Tuning a minibinder against a Phytophthora RxLR effector

The binder covers a mostly helical patch on its target, an RxLR effector protein from Phytophthora. The patch mixes hydrophobic side chains with several lysines and arginines and a couple of acidic residues. The 80-residue minibinder meets it with its second and third helices and the loop between them.

Target sequence: MPIGKNDFIESKMVVKLFTSRNFKVWSNYATELNKKDPETAMFAALKDVFGEKNVATMIVLGKDSWSSNSVAKKLETAQFKSWYERGQRPDDVLKNMLGVNIREIKMYPREMKIWEDYTRYDLKRKIKY

Starting binder sequence: GLEEFKKIIKKLRKLSDEEEIQENINALLYAVEQFEGSDDPKLKDAYKQLVKLVAKKLKKLMKGNPEAQKLLKEIVKKVN

A model of the two together, with the target as the first chain:
């Protein structure tokens, strides 16, 4: 596995965070402040603390557990919306958001999954296809 | 070539009206278009992987449709 500055994110740390009482309180507070789109506010705060690539990893790990899956999926949608609104195409996400050279994608199975999922998200929102 | 993929994908579209399936067929078409349009071997290999991932998703979504399984297997074989 590649090792980077913040690559020590573990599944049980993510599950503990996403299911914690403090996270639930924060989530409820974010909902009161922005009832139309609290997940975008939550994603933005996580991004500011952990950085874009680490949040993407946290979302992938959180989706793998039944207890954190619902929170992780909502955050994933907020992340994809953020990328789409910033004009990121599927390949742009790899390079600009995840720091992955597409020619080396086989070395990055997590990022490959994100790439596939965002490809569907991006195309669903376009007029053609 | 790309026209062969498009013929298979056109057949695949006719096998279901379900929105989730059509969304994944659109992603499959995108992936094969990028695969065929890439002349860099590493980039072409990357899009081959995307084709395989989307095809795997579609095989699951269309598990009860033997013709869909046949068409998806044909697409995966053609990118190898």
């Amino acid at each position: 596995m590649p090792i980077g500055k913040n690559d020590f994110i573990e599944s049980k740390m993510v599950v503990k965070l996403f299911t914690s009482r403090n996270f639930k309180v924060w989530s409820n507070y974010a909902t009161e402040l922005n009832k139309k789109d609290p997940e975008t506010a939550m994603f933005a705060a996580l991004k500011d603390v952990f950085g874009e690539k680490n949040v993407a990893t946290m979302i992938v790990l959180g989706k793998d557990s039944w207890s954190s899956n619902s929170v992780a999926k909502k955050l994933e949608t907020a992340q994809f919306k953020s990328w789409y609104e910033r004009g990121q195409r599927p390949d742009d996400v790899l390079k600009n958001m995840l720091g992955v050279n597409i020619r080396e994608i086989k070395m990055y199975p997590r990022e490959m999954k994100i790439w596939e999922d965002y490809t569907r998200y991006d195309l669903k929102r376009k007029i053609k296809y | 070539g790309l026209e062969e993929f498009k013929k298979i994908i056109k057949k695949l579209r006719k096998l279901s009206d379900e929105e989730e399936i059509q969304e994944n067929i659109n992603a499959l078409l995108y992936a094969v278009e990028q695969f065929e349009g890439s002349d860099d071997p590493k980039l072409k290999d990357a899009y081959k992987q995307l084709v395989k991932l989307v095809a795997k998703k579609l095989k699951k979504l269309m598990k009860g449709n033997p013709e869909a399984q046949k068409l998806l297997k044909e697409i995966v074989k053609k990118v190898n």

All the structures and binding effects here are computed predictions, not laboratory measurements.

In the starting model, binder helix 2 lies along the target from Thr119 to Tyr129, the binder's loop reaches target Arg103, and helix 3 covers a region that includes target Ile102, Lys106, Trp115 and Glu116. Every mutation is in the binder. Each mutant is built on and compared with the reference, meaning the best design so far, which at first is the starting sequence.

1. Do Glu23→Gln and Val54→Lys together leave the binder's affinity intact? Result: No, predicted affinity drops sharply. Glu23, on helix 2, forms a salt bridge with target Lys124, while Val54, on helix 3, only grazes target Glu116. The mutant cannot be placed reliably on the target. Neutral glutamine cannot keep the salt bridge, a plausible cost, but either mutation could be responsible.

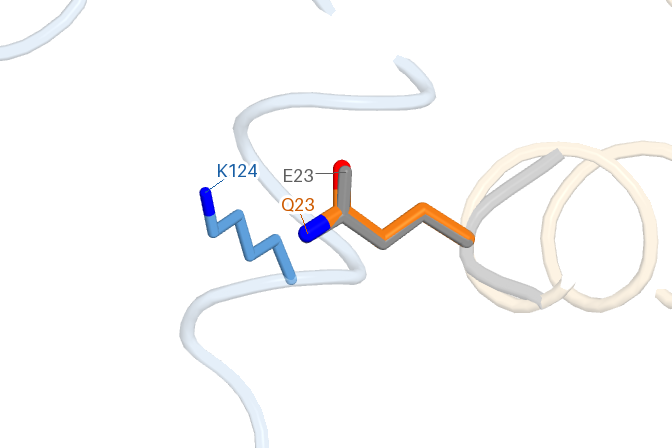
Glu23→Gln near target Lys124, overlaid on the reference pose, with the old side chain gray, the new one orange and target residues blue. Here and below, any dashes link polar atoms that lie close in one sampled model; the text follows the consensus of the predictions, so the two can differ.

2. What happens to affinity when Asp45→Glu is introduced? Result: Predicted affinity falls steeply. Asp45, on helix 3, pairs with target Lys106, and with glutamate no convincing complex emerges. The charge is unchanged, so the extra methylene group may put the carboxylate in a less useful place.

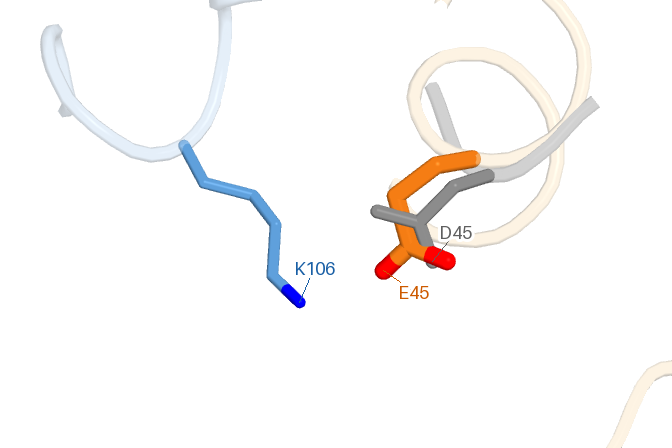
Asp45→Glu beside target Lys106, overlaid on the reference pose.

3. Is the Asp40→Lys mutant worth synthesizing for tighter binding? Result: No, it is predicted to bind far worse. From the binder's loop, Asp40 rests against target Arg103 and forms a salt bridge with it. Lysine leaves the binding mode uncertain, probably because it turns that attraction into repulsion.

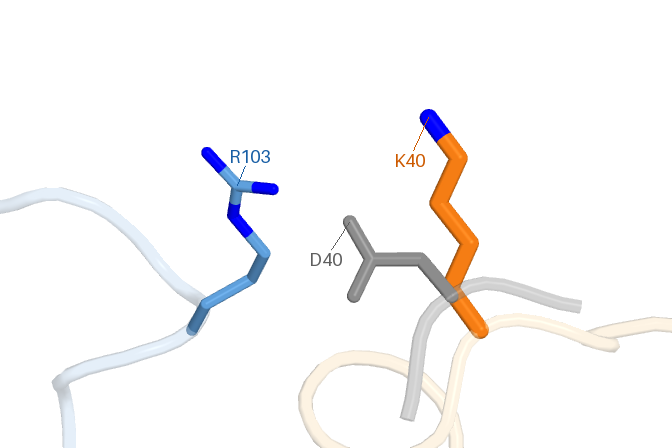
Asp40→Lys next to target Arg103.

4. Is Glu33→Met with Leu43→Trp an upgrade over the reference? Result: No, it is a large predicted downgrade. Glu33, on helix 2, has no consistent target contact, whereas Leu43, on helix 3, sits against target Ile102. The mutant has no dependable bound structure. Tryptophan may be too bulky here, though its effect cannot be separated from the methionine's.

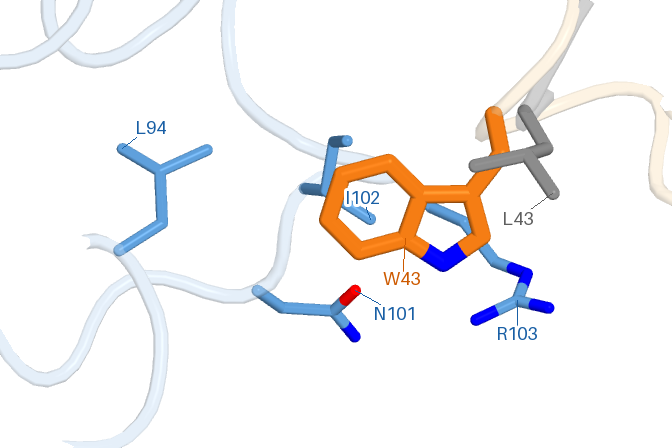
Leu43→Trp among target Leu94, Ile102 and Arg103, overlaid on the reference pose.

5. If we introduce Gln49→Glu, should we expect the binder to improve? Result: Yes, improvement is expected. Gln49, on helix 3, already leans on target Lys106. Glutamate keeps that contact and adds a salt bridge, so the gain likely comes from supplying a complementary charge in nearly the same shape. This mutant becomes the reference.

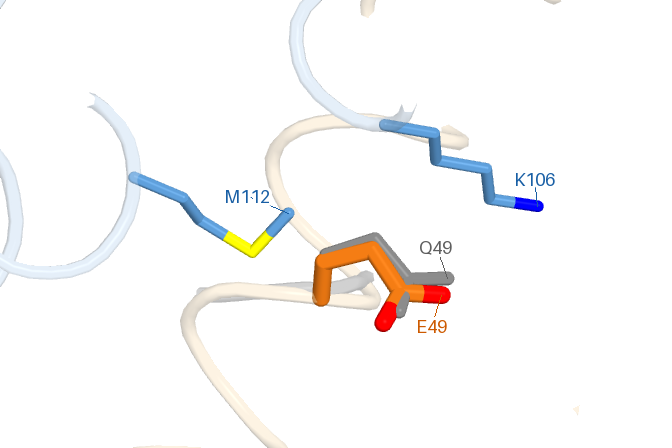
Gln49→Glu with target Lys106 and Met112.

6. Does Tyr47→Phe leave affinity intact? Result: No, computed affinity drops a long way. Tyr47, on helix 3, nestles against target Ile102 and Trp115 and hydrogen bonds to target Asp91. Phenylalanine retains the ring but yields no trustworthy complex, which suggests that the hydroxyl and its hydrogen bond help anchor the binder.

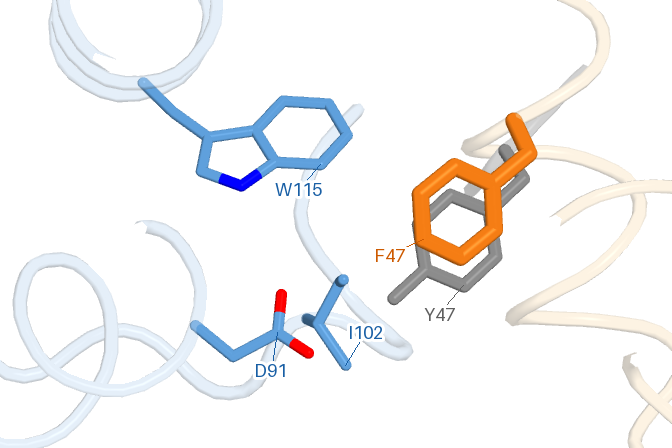
Tyr47→Phe with target Asp91, Ile102 and Trp115.

7. What happens to affinity when Asn24→Arg is introduced? Result: Modelled affinity falls heavily. Asn24, on helix 2, only brushes target Arg120, yet the mutant has no clear placement. A much longer side chain may not fit here, and setting one arginine beside another could add repulsion.

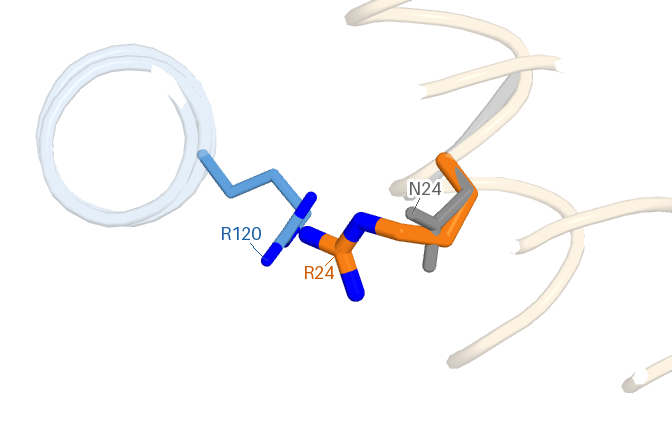
Asn24→Arg near target Arg120, overlaid on the reference pose.

8. Is Tyr30→Ile worth making if the goal is tighter binding? Result: No, it is expected to bind much worse. Tyr30, on helix 2, lies across target Thr119 and Leu123. With isoleucine the bound arrangement is unresolved, perhaps because a short, branched side chain lacks both the reach and the polar tip of tyrosine.

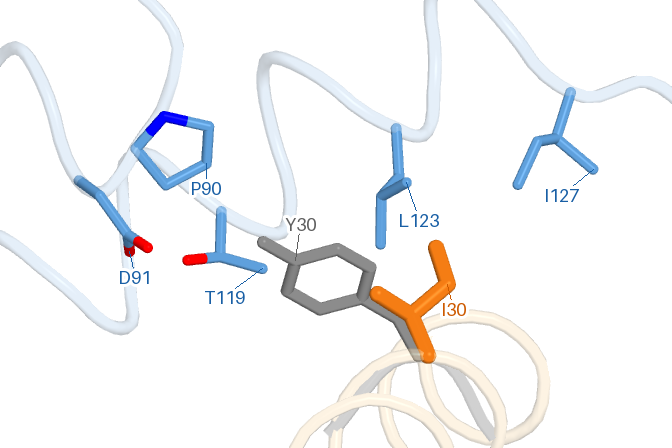
Tyr30→Ile near target Thr119, Leu123 and Ile127, overlaid on the reference pose.

9. Is Asn24→Leu an upgrade over the reference? Result: No, it is a severe downgrade in predicted binding. Asparagine's light touch on target Arg120 gives way to a complex too uncertain to interpret. Leucine is uncharged, so repulsion cannot explain both this mutant and the arginine one. The small polar amide itself may matter.

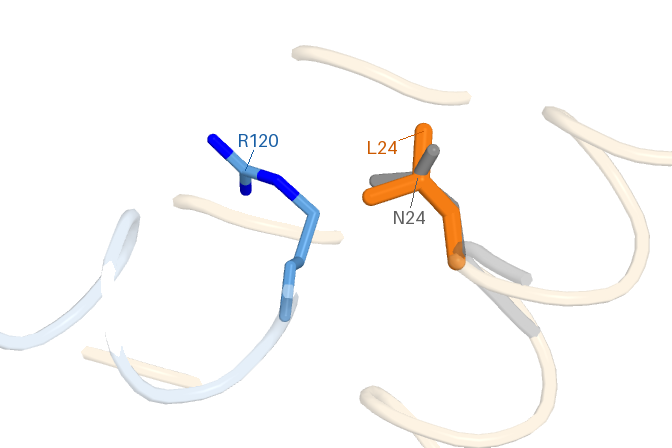
Asn24→Leu beside target Arg120, overlaid on the reference pose.

10. If we introduce Tyr30→Phe, should we expect an improvement? Result: No, expect a steep decline. Phenylalanine could in principle cover target Thr119 and Leu123 as tyrosine does, but the mutant does not dock convincingly. Both replacements at this position lack the hydroxyl, hinting that it matters, although the reference contacts show no hydrogen bond to explain why.

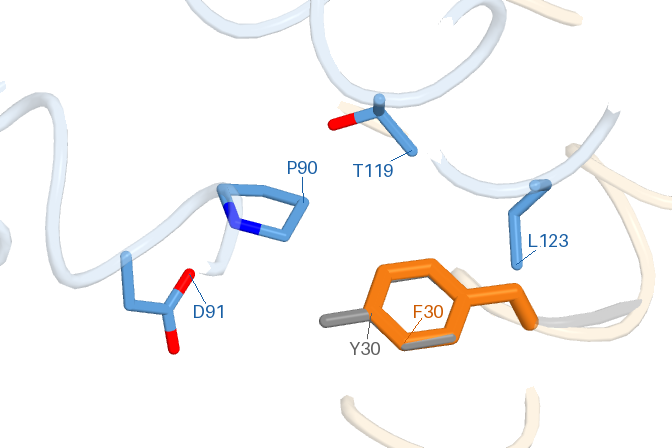
Tyr30→Phe with target Pro90, Asp91, Thr119 and Leu123, overlaid on the reference pose.

11. Does Glu23→Ala leave affinity intact? Result: No, predicted affinity is far lower. Alanine removes both the charge and the length that Glu23 uses to engage target Lys124, and no reliable complex remains. This time position 23 changes alone, strengthening the case that its salt bridge is important.

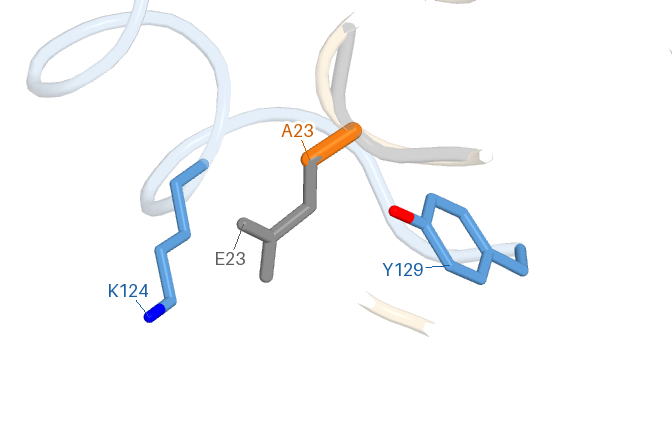
Glu23→Ala near target Lys124 and Tyr129, overlaid on the reference pose.

12. What happens to affinity with Asn24→Gln? Result: Computed affinity falls sharply. Glutamine keeps the amide and extends it by one carbon, yet the binder's position again becomes uncertain. The faint contact with target Arg120 does not explain such sensitivity, but the three replacements together suggest a need for asparagine's size as well as its polarity.

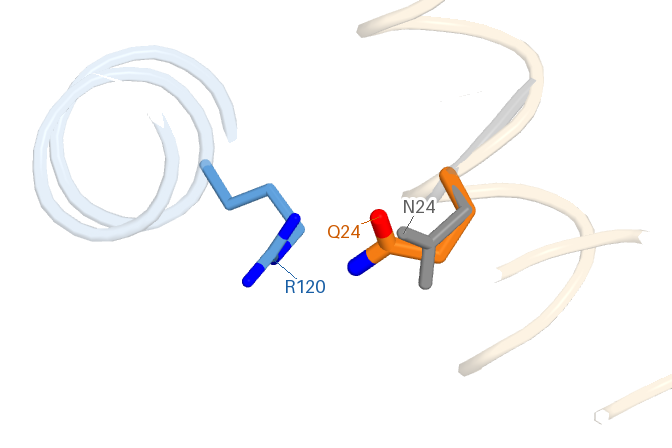
Asn24→Gln next to target Arg120, overlaid on the reference pose.

13. Is the Ala27→Leu mutant worth synthesizing for tighter binding? Result: Yes, likely so, as predicted binding improves. Ala27, on helix 2, scarcely reaches target Arg120 and Leu123. Leucine settles against both and against target Thr119, apparently filling spare room with hydrophobic surface. Elsewhere, binder Glu49 gains contact with target Met112 and loses its salt bridge to target Lys106. The reference now carries Leu27 and Glu49.

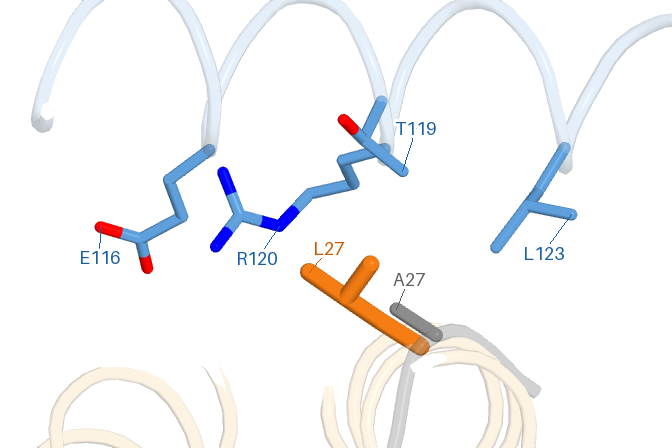
Ala27→Leu with target Glu116, Thr119, Arg120 and Leu123.

14. Is Asn26→Trp an upgrade over the reference? Result: No, it is a predicted downgrade. Asn26, on helix 2, contacts target Ile127. Tryptophan keeps that contact and adds target Tyr129, which binder Glu23 now meets too. The added contacts do not explain the decline, a reminder that touching more of the target need not help.

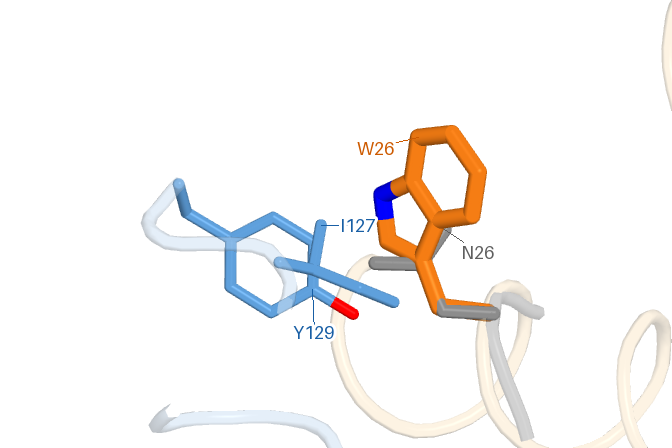
Asn26→Trp beside target Ile127 and Tyr129.

15. If we introduce Leu27→Phe, should we expect the binder to improve? Result: No, expect no meaningful change. Phenylalanine retains leucine's contacts with target Thr119, Arg120 and Leu123 and extends to target Glu116. The site seems to accept either hydrophobic side chain, with leucine already filling the useful space. Leu27 stays in the reference.

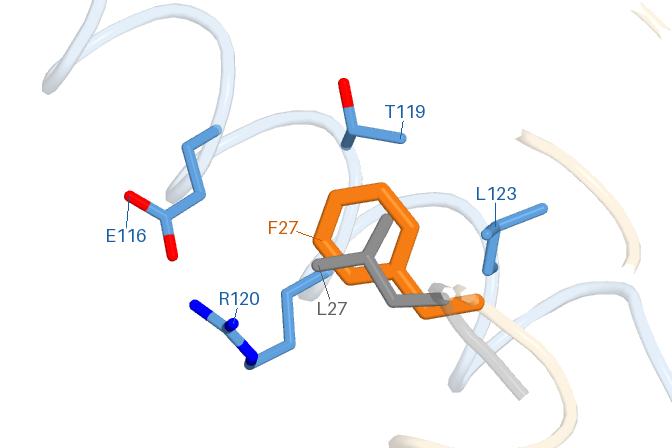
Leu27→Phe among target Glu116, Thr119, Arg120 and Leu123.

16. Does Leu50→Phe leave affinity intact? Result: No, modelled affinity drops greatly. Leu50, on helix 3, presses against target Trp115 and Glu116, and phenylalanine touches both plus target Thr119. The contacts alone do not account for the loss, though a rigid, flat ring may fit this spot less comfortably than leucine.

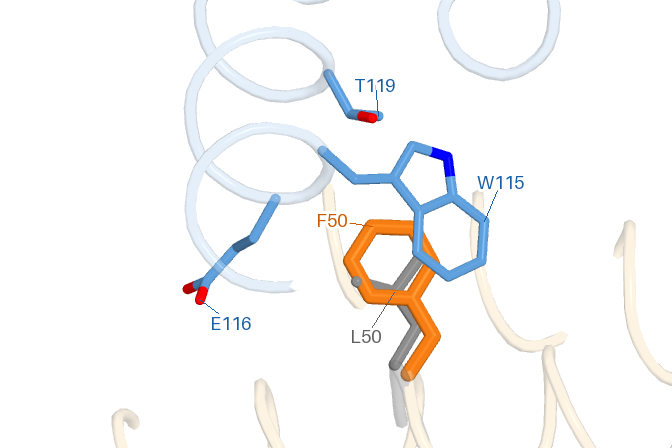
Leu50→Phe with target Trp115, Glu116 and Thr119.

17. What happens to affinity when Ala46→Glu is introduced? Result: Predicted affinity plunges. Ala46, on helix 3, sets its methyl group against target Ile102, and the mutant lacks a credible bound structure. Glutamate probably forces both bulk and charge into a snug hydrophobic contact.

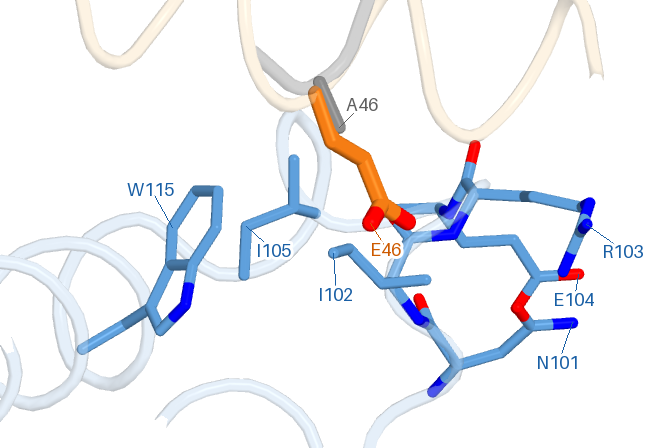
Ala46→Glu near target Ile102, Ile105 and Trp115, overlaid on the reference pose.

18. Is Ala46→Leu worth making for tighter binding? Result: No, it is predicted to bind far worse. Leucine reaches target Leu94 and Trp115 as well as Ile102, but its neighbors rearrange. Binder Asp40 loses its salt bridge to target Arg103, and binder Lys42 sits close to that like charge. Binder Tyr47 loses its hydrogen bond to target Asp91, while binder Leu43 shifts from target Ile102 to Asp91. Binder Glu49 does regain its bridge to target Lys106. With glutamate and leucine both faring poorly, size is the likely problem.

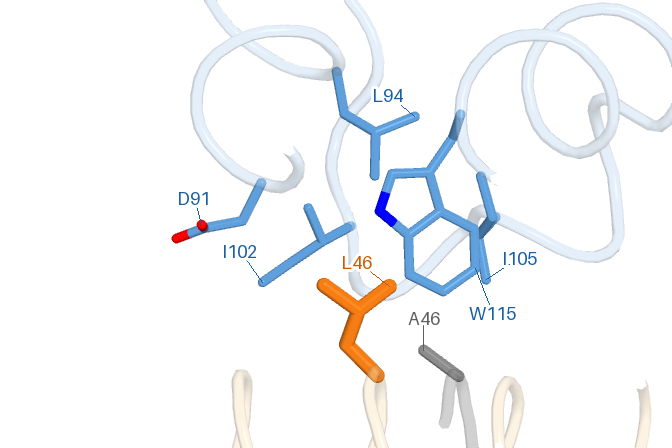
Ala46→Leu among target Asp91, Leu94, Ile102 and Trp115.

19. Is Gln22→Leu with Leu53→Arg an upgrade over the reference? Result: Yes, it is a predicted upgrade. Position 22, on helix 2, makes no lasting target contact before or after. On helix 3, Arg53 preserves leucine's contact with target Met112 and adds a salt bridge to target Glu116. Binder Glu19 also gains a bridge to target Lys124, while binder Glu49 leaves target Met112. The new charge pairs are a plausible cause, but neither mutation is tested alone. Both join the reference.

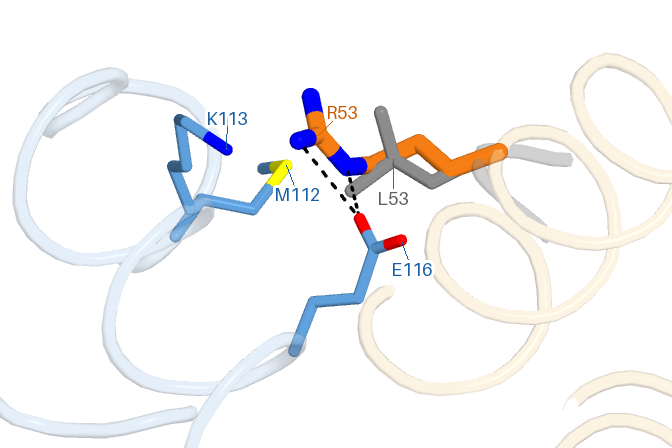
Leu53→Arg with target Met112, Lys113 and Glu116.

The best design overall combines Gln22→Leu, Ala27→Leu, Gln49→Glu and Leu53→Arg, and it is predicted to bind far better than the start. In its confidently modelled interface, binder Glu49 forms the salt bridge to target Lys106. Binder Asn24 hydrogen bonds to target Arg120, a possible reason for that position's sensitivity.

Final binder sequence: GLEEFKKIIKKLRKLSDEEEILENINLLLYAVEQFEGSDDPKLKDAYKELVKRVAKKLKKLMKGNPEAQKLLKEIVKKVN

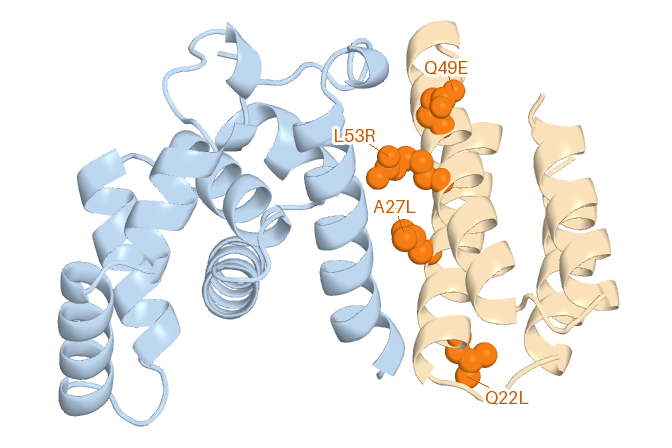
The whole final complex, with the target pale blue, the binder pale orange and side chains that differ from the start as orange spheres.

So what does this target want? The predictions favor acidic binder residues facing its positive charges: Glu19 and Glu23 at target Lys124, Asp40 at target Arg103, and Asp45 and Glu49 at target Lys106. The best design also answers target Glu116 with Arg53.

For packing, they favor leucine or phenylalanine at binder position 27, leucine at 50 and probably 43, and a small alanine at 46. They also favor keeping the binder's tyrosines at 30 and 47 and its asparagine at 24.

The changes they disfavor are removing or reversing the paired charges at binder positions 23 and 40, and adding bulk at 26, 46 or 50. Even conservative swaps deserve caution, since dropping either tyrosine hydroxyl, or lengthening Asn24 or Asp45 by one carbon, carries a large predicted cost.